Interviewer: The target is an RcpC/CpaB domain-containing Flp pilus assembly protein from unclassified Elusimicrobiota, possibly just one domain of it.

Its sequence: MKTTIKTLLTAFFAAALVLCSQAAPSSDSGYAHKRALKQEIIPGYRGVSLPVPAVQTLFLNAGDRVDLLVTFEAITKGGVKEMVTATILQNIIVVNVFRPEDADGTGVVQLLCNPNEAQYAALSLAQSKRMNVTRRAPGDVELQPMEMASFKKLFR

The starting 94-residue minibinder: EDVLREFLIMMMIIIKLHLNGYNRHVDEGGLSEEEKKKARENYKATMENFYEHIEEHEEYFEENKDKYTEEQREEHERLFREFERMLREVRRLR

Folding the sequences together gives this model.
């Protein structure tokens, strides 16, 4: 058996950490300082278009900050499938919003993500049942301690 | 359709996204040392909450191993070991 897989994973993880450190020359790529061009995709970032229920687009505007949630399946004890919702991204800038005419339909939010966030957000979409966004109050930029919402947790 | 496998994959994705978000916030946010400490504490709390859910699913898997093929068991155990490595790194954050 080769140890090449473990070595490659370690090297990949270390390279990702180094790239993150080097990509954070804070003056040019600092996320906190990207307010001047609220509706544009800034070089080095990605606009990730994600489907959300139409009602969640009604009060969203470009420049708002949101949290991104995914809902997916888990199994409780006893083998019963249950739905779980988790926050996967916090305090992400909205680049654009598409509001469908049908309130029962699907809207689109475009989020300003770095390339790795964009890749994992896309993968999350493929692995989840539904995505949702929650709008933050202006100035609320803190990372909050997050639980996962589930039926079991509701009764505790 | 192995819900336990898909759950672990989804949790690993979520944990990677939270790590990236934490690093972005601390590195790019202009935070005081007290604000960095609060962010670290909140991030660790989030990871422990995720671990609680993973533990519940691991308990189910252990109680029901006989319902899975040998291949499914090996893949599940491999994914869970990788998740444990990720959590050990999170817990080392000062």
């Amino acid at each position: 058996m080769k140890t090449t897989i473990k070595t490659l994973l370690t090297a990949f993880f270390a390279a990702a950490l180094v790239l993150c450190s080097q990509a954070a020359p804070s003056s040019d790529s600092g996320y906190a300082h990207k307010r001047a061009l609220k509706q544009e995709i800034i070089p080095g970032y990605r606009g990730v278009s994600l489907p959300v229920p139409a009602v969640q687009t009604l009060f969203l505007n470009a420049g708002d900050r949101v949290d991104l949630l995914v809902t997916f399946e888990a199994i409780t004890k006893g083998g019963v499938k249950e739905m779980v919702t988790a926050t996967i991204l916090q305090n992400i800038i909205v680049v654009n919003v598409f509001r469908p005419e049908d309130a029962d339909g699907t809207g689109v939010v475009q989020l300003l993500c770095n390339p790795n966030e964009a890749q994992y957000a896309a993968l999350s979409l493929a692995q989840s049942k539904r995505m949702n966004v929650t709008r933050r109050a202006p100035g609320d930029v803190e990372l909050q301690p997050m639980e996962m919402a589930s039926f079991k947790k509701l009764f505790r | 359709e192995d819900v336990l496998r898909e759950f672990l994959i989804m949790m690993m994705i979520i944990i990677k996204l939270h790590l990236n978000g934490y690093n972005r916030h601390v590195d790019e946010g202009g935070l005081s040392e007290e604000e960095k400490k609060k962010a670290r504490e909140n991030y660790k709390a989030t990871m422990e909450n995720f671990y609680e859910h993973i533990e519940e699913h691991e308990e189910y898997f252990e109680e029901n191993k006989d319902k899975y093929t040998e291949e499914q068991r090996e893949e599940h155990e491999r994914l869970f070991r990788e998740f444990e490595r990720m959590l050990r790194e999170v817990r080392r954050l000062r």

How does the binder sit?

Designer: Its first helix lies across the target's Phe72, Ile88 and Tyr120. Its second follows the target's loop from Glu142 to Met148 and reaches Ile75. These structures are predicted, and every binding verdict is computed from them rather than measured.

Interviewer: The first candidate has p.Asn20Lys and p.Asn42Leu. Asn20 hydrogen-bonds to the target's Glu117, and Asn42 to the backbone of its Leu143. Is this a poorer binder than the start?

Designer: Yes, it is predicted to be far poorer. Lys20 lies against the target's Asn116 and Tyr120, Leu42 against Pro145, and both hydrogen bonds vanish. Those losses may explain it, though neither mutation can be blamed alone.

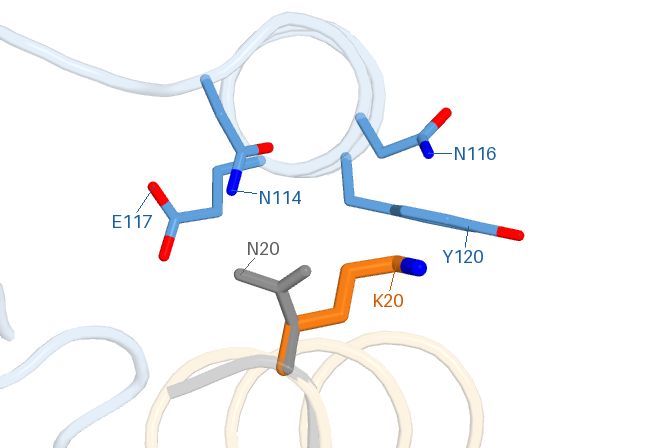
Close-up of p.Asn20Lys, with the old side chain gray, the new one orange, and the target's Asn114, Asn116, Glu117 and Tyr120 blue. Only one of the repeated predictions is pictured each time, with dashes for its possible hydrogen bonds; the text goes by what most predictions agree on, which may be fewer bonds.

Interviewer: His25, in the first helix, rests on the target's Leu143. Is p.His25Ile harmful or helpful?

Designer: Harmful, in the prediction. Isoleucine still touches Leu143, while the binder's distant His57 loses the target's Ala74 and Ile75. The local contacts don't explain the decline.

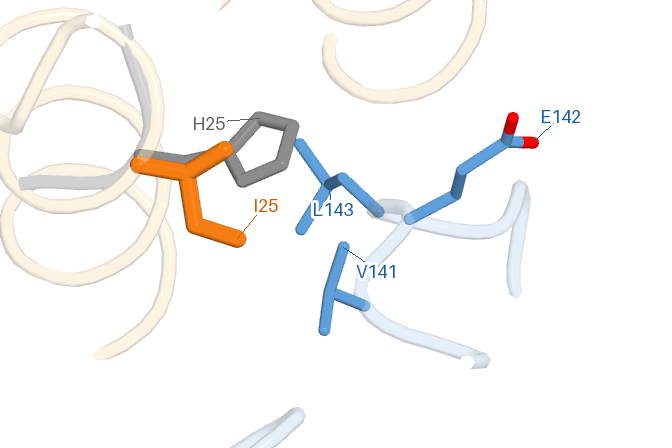
p.His25Ile beside the target's Val141, Glu142 and Leu143.

Interviewer: Next come p.Asn42Asp and p.Thr46Ser, in the second helix. The old residues hydrogen-bond to the target's backbone at Leu143 and Met146, respectively. Is it correct that this pair outperforms the start?

Designer: Incorrect; it is expected to underperform. Ser46 keeps its bond, but Asp42 only touches Pro145. Aspartate cannot donate a hydrogen bond as asparagine does, making it the likelier, though unproven, cause.

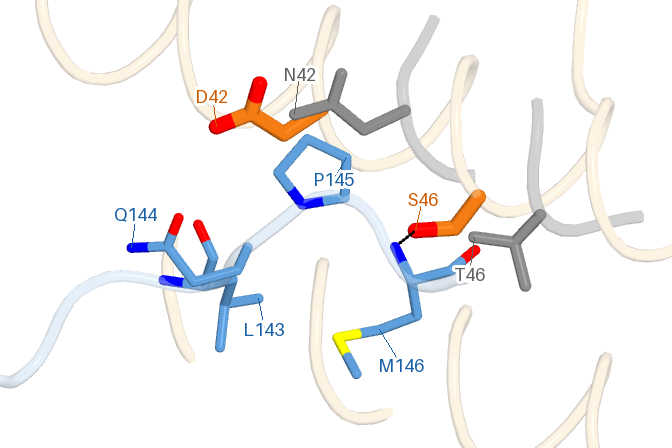
p.Asn42Asp and p.Thr46Ser along the target's Leu143, Gln144, Pro145 and Met146.

Interviewer: His18 hydrogen-bonds to the backbone of the target's Thr87 and touches Ile88. True or false: p.His18Tyr would outperform the start.

Designer: False, its predicted binding is much worse. Tyrosine keeps the bond and reaches the target's Met146, while the binder's Tyr22 loses Leu143. The larger ring may crowd this spot.

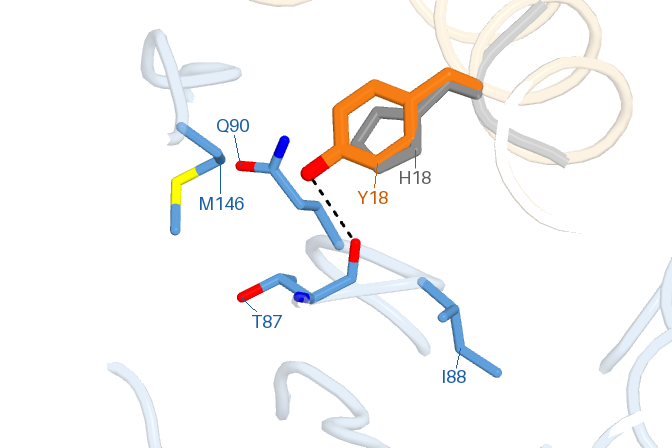
p.His18Tyr near the target's Thr87, Ile88, Gln90 and Met146.

Interviewer: Leu17 sits among the target's Ile88, Leu89, Glu117 and Tyr120. Could p.Leu17Tyr weaken the interaction?

Designer: Yes, the model suggests it weakens it greatly. Tyrosine adds hydrogen bonds to the target's backbone at Glu117 and Ala121, but the binder's Tyr22 and His57 lose contacts. I infer that the bulk disturbs how the binder sits.

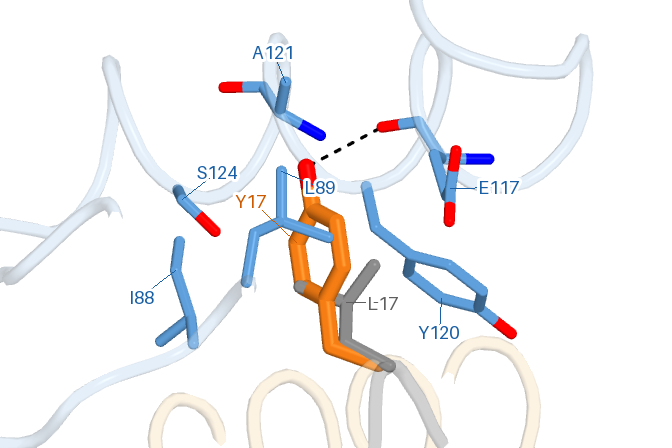
p.Leu17Tyr among the target's Ile88, Leu89, Glu117, Tyr120 and Ala121.

Interviewer: Now p.Asn20Gln with p.His25Met, replacing the residues that meet the target's Glu117 and Leu143. Is this a poorer binder than the start?

Designer: Yes, computed binding is poorer. Gln20 touches the target's Asn116 and Glu117 without a hydrogen bond, and Met25 touches Glu142 and Leu143. A longer side chain may fit badly at position 20, but replacing His25 could also be responsible.

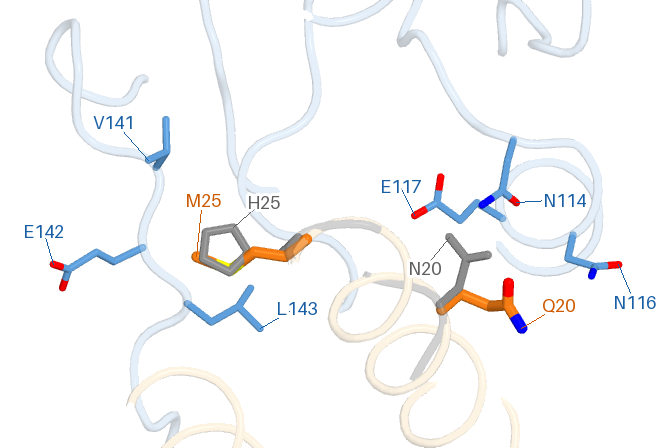
p.Asn20Gln and p.His25Met near the target's Asn116, Glu117, Glu142 and Leu143, with the old binder laid onto the new pose.

Interviewer: Ile13 lies against the target's Tyr120 and Leu123, while Ala45 grazes its Pro145. Are p.Ile13Tyr and p.Ala45Leu together harmful or helpful?

Designer: The prediction says harmful. Tyr13 additionally reaches the target's Gln127 and Leu45 settles on Pro145, but the binder's Glu52 loses its salt bridge to Lys153. Extra contact seems not to mean better fit, and the mutations' effects can't be separated.

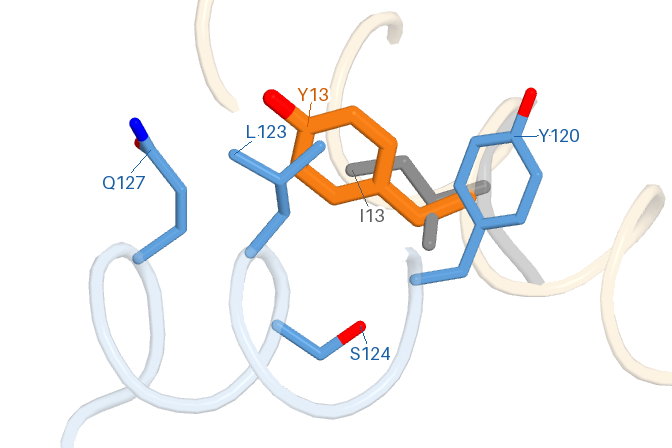
p.Ile13Tyr beside the target's Tyr120, Leu123, Ser124 and Gln127.

Interviewer: Take p.Phe7Arg with p.Leu17Arg. Phe7 covers the target's Phe72 and Ala74, and Leu17 sits by its Ile88 and Leu89. Is it correct that this outperforms the start?

Designer: Incorrect; it is predicted to fall far short. No reliable bound arrangement emerges, so I can't describe new contacts. Burying long, charged side chains on these hydrophobic patches is probably costly.

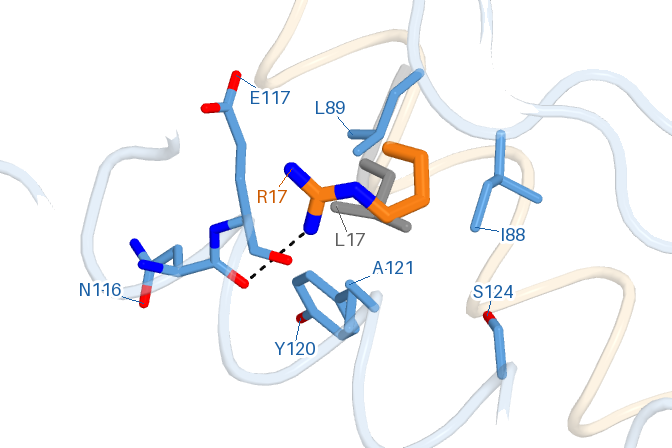
p.Leu17Arg with the target's Ile88, Leu89, Glu117 and Tyr120.

Interviewer: And p.Leu17Gly, which removes the side chain touching the target's Ile88, Leu89, Glu117 and Tyr120? True or false: it would outperform the start.

Designer: True, it is modelled to bind better and becomes the current lead. Gly17 itself makes little contact, but the binder's Ile13 gains the target's Ser124 and Gln127, and Ile14 gains Val70. Glycine usually destabilizes helices, yet here it may let the helix settle closer, consistent with the results for tyrosine and arginine.

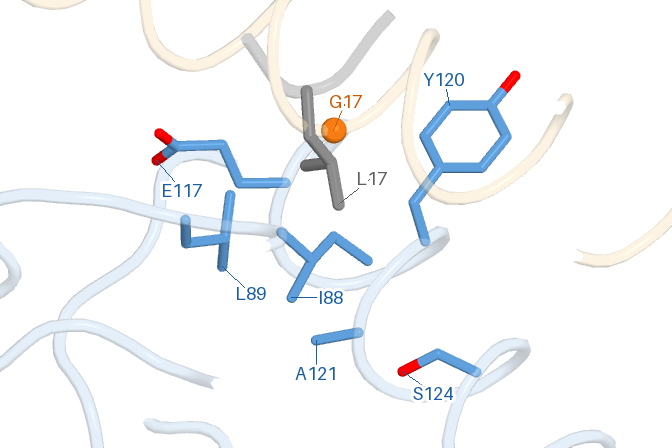
p.Leu17Gly facing the target's Ile88, Leu89, Glu117 and Tyr120.

Interviewer: In the current lead, Arg24 forms a salt bridge with the target's Glu117, bonds to its Gln90 backbone and touches its Tyr31. Glu35 just brushes the target's His33. Could p.Arg24Asn with p.Glu35Thr weaken the interaction?

Designer: Yes, a large weakening is expected. Asn24 scarcely reaches the target's Asn114 and Glu117, and Thr35 has no lasting contact. Losing arginine's reach and charge is the likelier cause, though it isn't isolated.

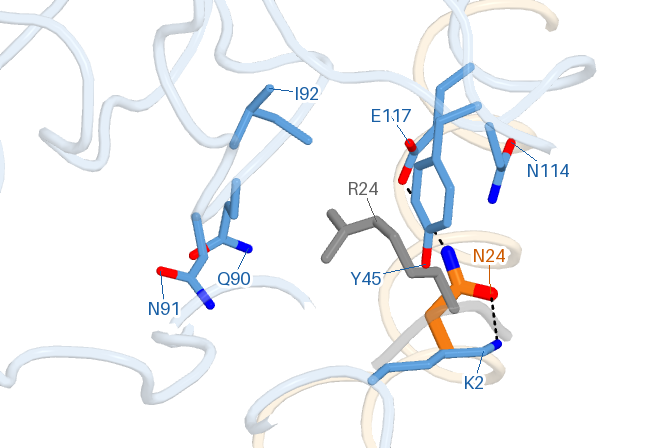
p.Arg24Asn near the target's Tyr45, Gln90, Asn114 and Glu117.

Interviewer: Next are p.Ile13Phe and p.His53Trp. Ile13 now touches the target's Tyr120, Leu123, Ser124 and Gln127; His53 touches its Met148 and hydrogen-bonds to Lys153. Is this a poorer binder than the current lead?

Designer: No, it is predicted to be equivalent, and the lead stays. Phe13 keeps only Leu123, while Trp53 spreads over the target's Val84, Met148, Ser150 and Lys153. A loss and a gain may cancel, or both may matter little.

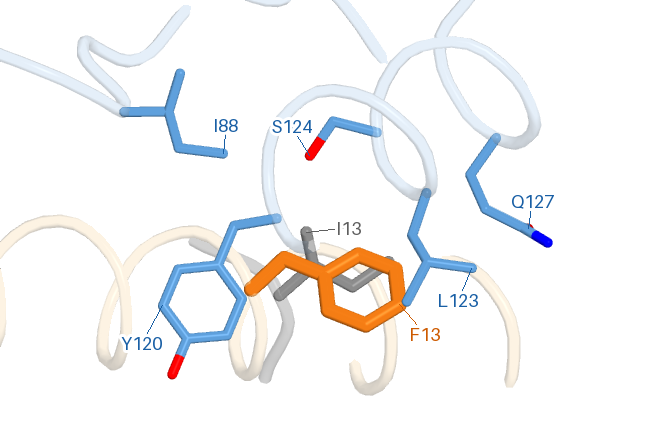
p.Ile13Phe beside the target's Tyr120, Leu123, Ser124 and Gln127.

Interviewer: The binder's loop residue Gly30 skims the target's own Gly30 and His33, and Tyr60 rests on the target's Ile75 and Gly79. Is p.Gly30Leu with p.Tyr60His harmful or helpful?

Designer: Very harmful, by prediction. Leu30 touches the target's Ala32, and His60 keeps Ile75 but loses Gly79. Leucine may strain a loop that needs glycine's flexibility, or the smaller ring may cover too little.

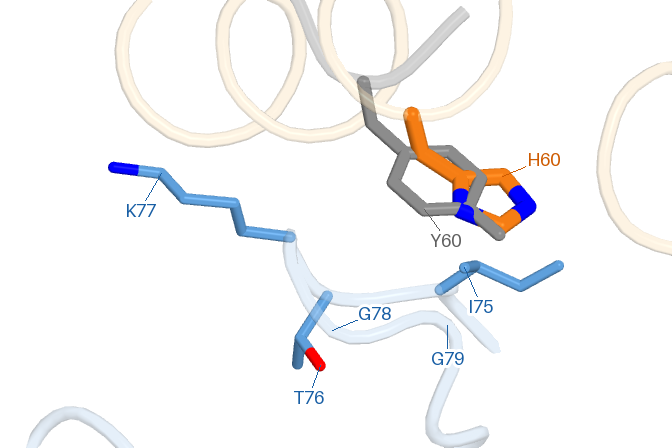
p.Tyr60His beside the target's loop from Ile75 to Gly79.

Interviewer: What about p.His53Val alone, replacing the histidine that meets the target's Met148 and Lys153? Is it correct that it outperforms the current lead?

Designer: Incorrect; computed performance is on par, so it isn't kept. Valine retains Met148 without the hydrogen bond to Lys153. That bond seems dispensable, as the tryptophan candidate also suggests.

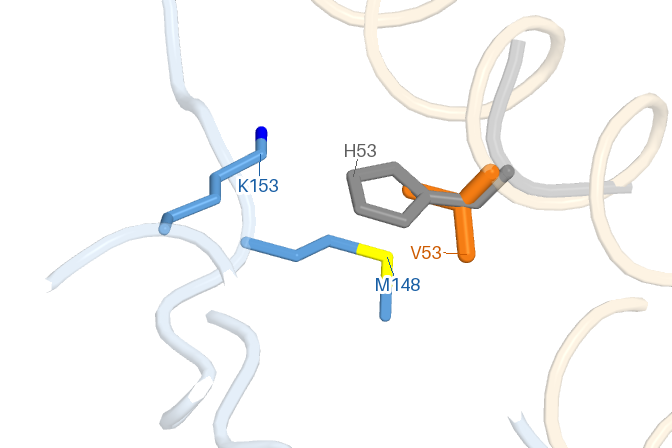
p.His53Val with the target's Met148 and Lys153.

Interviewer: Now p.His18Gln with p.Asn20Ala. His18 bonds to the target's Thr87 backbone, and in the current lead Asn20 bonds to its Asn116. True or false: this would outperform that lead.

Designer: True, better binding is predicted, and both mutations join Gly17 in the current lead. Gln18 keeps the Thr87 bond, and its backbone bonds to that of the target's Ile88. Ala20 sits against Asn116 and Glu117, so a side-chain hydrogen bond there appears unnecessary. Slimmer residues may ease a close fit, though neither earns the credit alone.

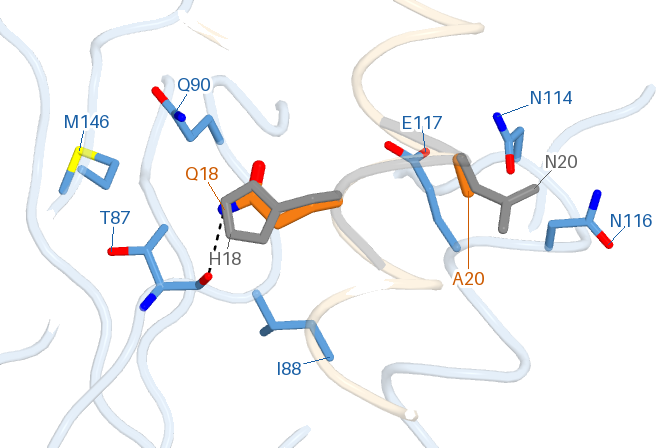
p.His18Gln and p.Asn20Ala near the target's Thr87, Ile88, Asn116 and Glu117.

Interviewer: Glu56, in the second helix, forms a salt bridge with the target's Lys152. Could p.Glu56Asp weaken the interaction?

Designer: Yes, the prediction is weaker. The bridge survives, but the binder's His57 loses its bond to the target's Ile75 backbone. Perhaps the shorter side chain shifts the helix; aspartate also favors helices less than glutamate does.

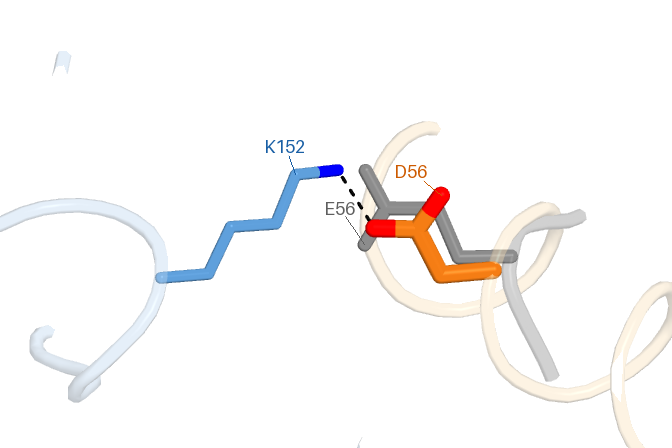
p.Glu56Asp with the target's Lys152.

Interviewer: Met10 touches the target's Val70, Phe72, Ser124, Gln127 and Ser128. Is the p.Met10Glu candidate a poorer binder than the current lead?

Designer: No, it is modelled as about equal, and isn't carried forward. Glutamate keeps Phe72, hydrogen-bonds to Ser124 and reaches the target's Lys129. These polar partners may offset the lost packing.

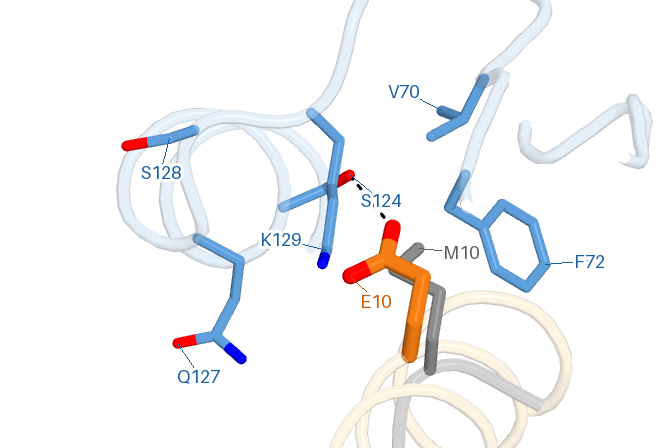
p.Met10Glu among the target's Val70, Phe72, Ser124, Gln127 and Lys129.

Interviewer: Which design is best overall?

Designer: The one with p.Leu17Gly, p.His18Gln and p.Asn20Ala. It is predicted to bind far better than the start, with a confidently modelled interface.

Its sequence: EDVLREFLIMMMIIIKGQLAGYNRHVDEGGLSEEEKKKARENYKATMENFYEHIEEHEEYFEENKDKYTEEQREEHERLFREFERMLREVRRLR

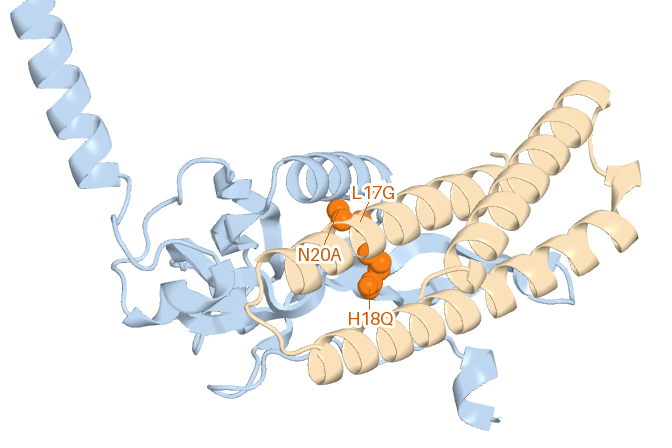
The final complex, with the target pale blue, the binder pale orange and the side chains changed from the start as orange spheres.

Interviewer: So what does this target want from a binder?

Designer: The predictions favor a first helix that fits closely, with hydrophobic Phe7, Met11 and Ile14 on the target's Phe72. Where it passes the target's Ile88 and Glu117, they favor glycine at binder position 17, and glutamine at 18 paired with alanine at 20.

They also favor keeping the binder's Arg24 for the target's Glu117, His25 and Asn42 for Leu143, Glu56 for Lys152, and Tyr60 for Ile75 and Gly79, along with Gly30 in the binder's loop. The evidence for positions 24, 30, 42 and 60 comes only from paired mutations. Positions 10 and 53 look tolerant.

They disfavor bulk at 17 and 18, probably long side chains at 20, a shorter acid at 56, and arginines on the hydrophobic patches. Above all, they favor room for the helix to settle over extra contacts from larger side chains.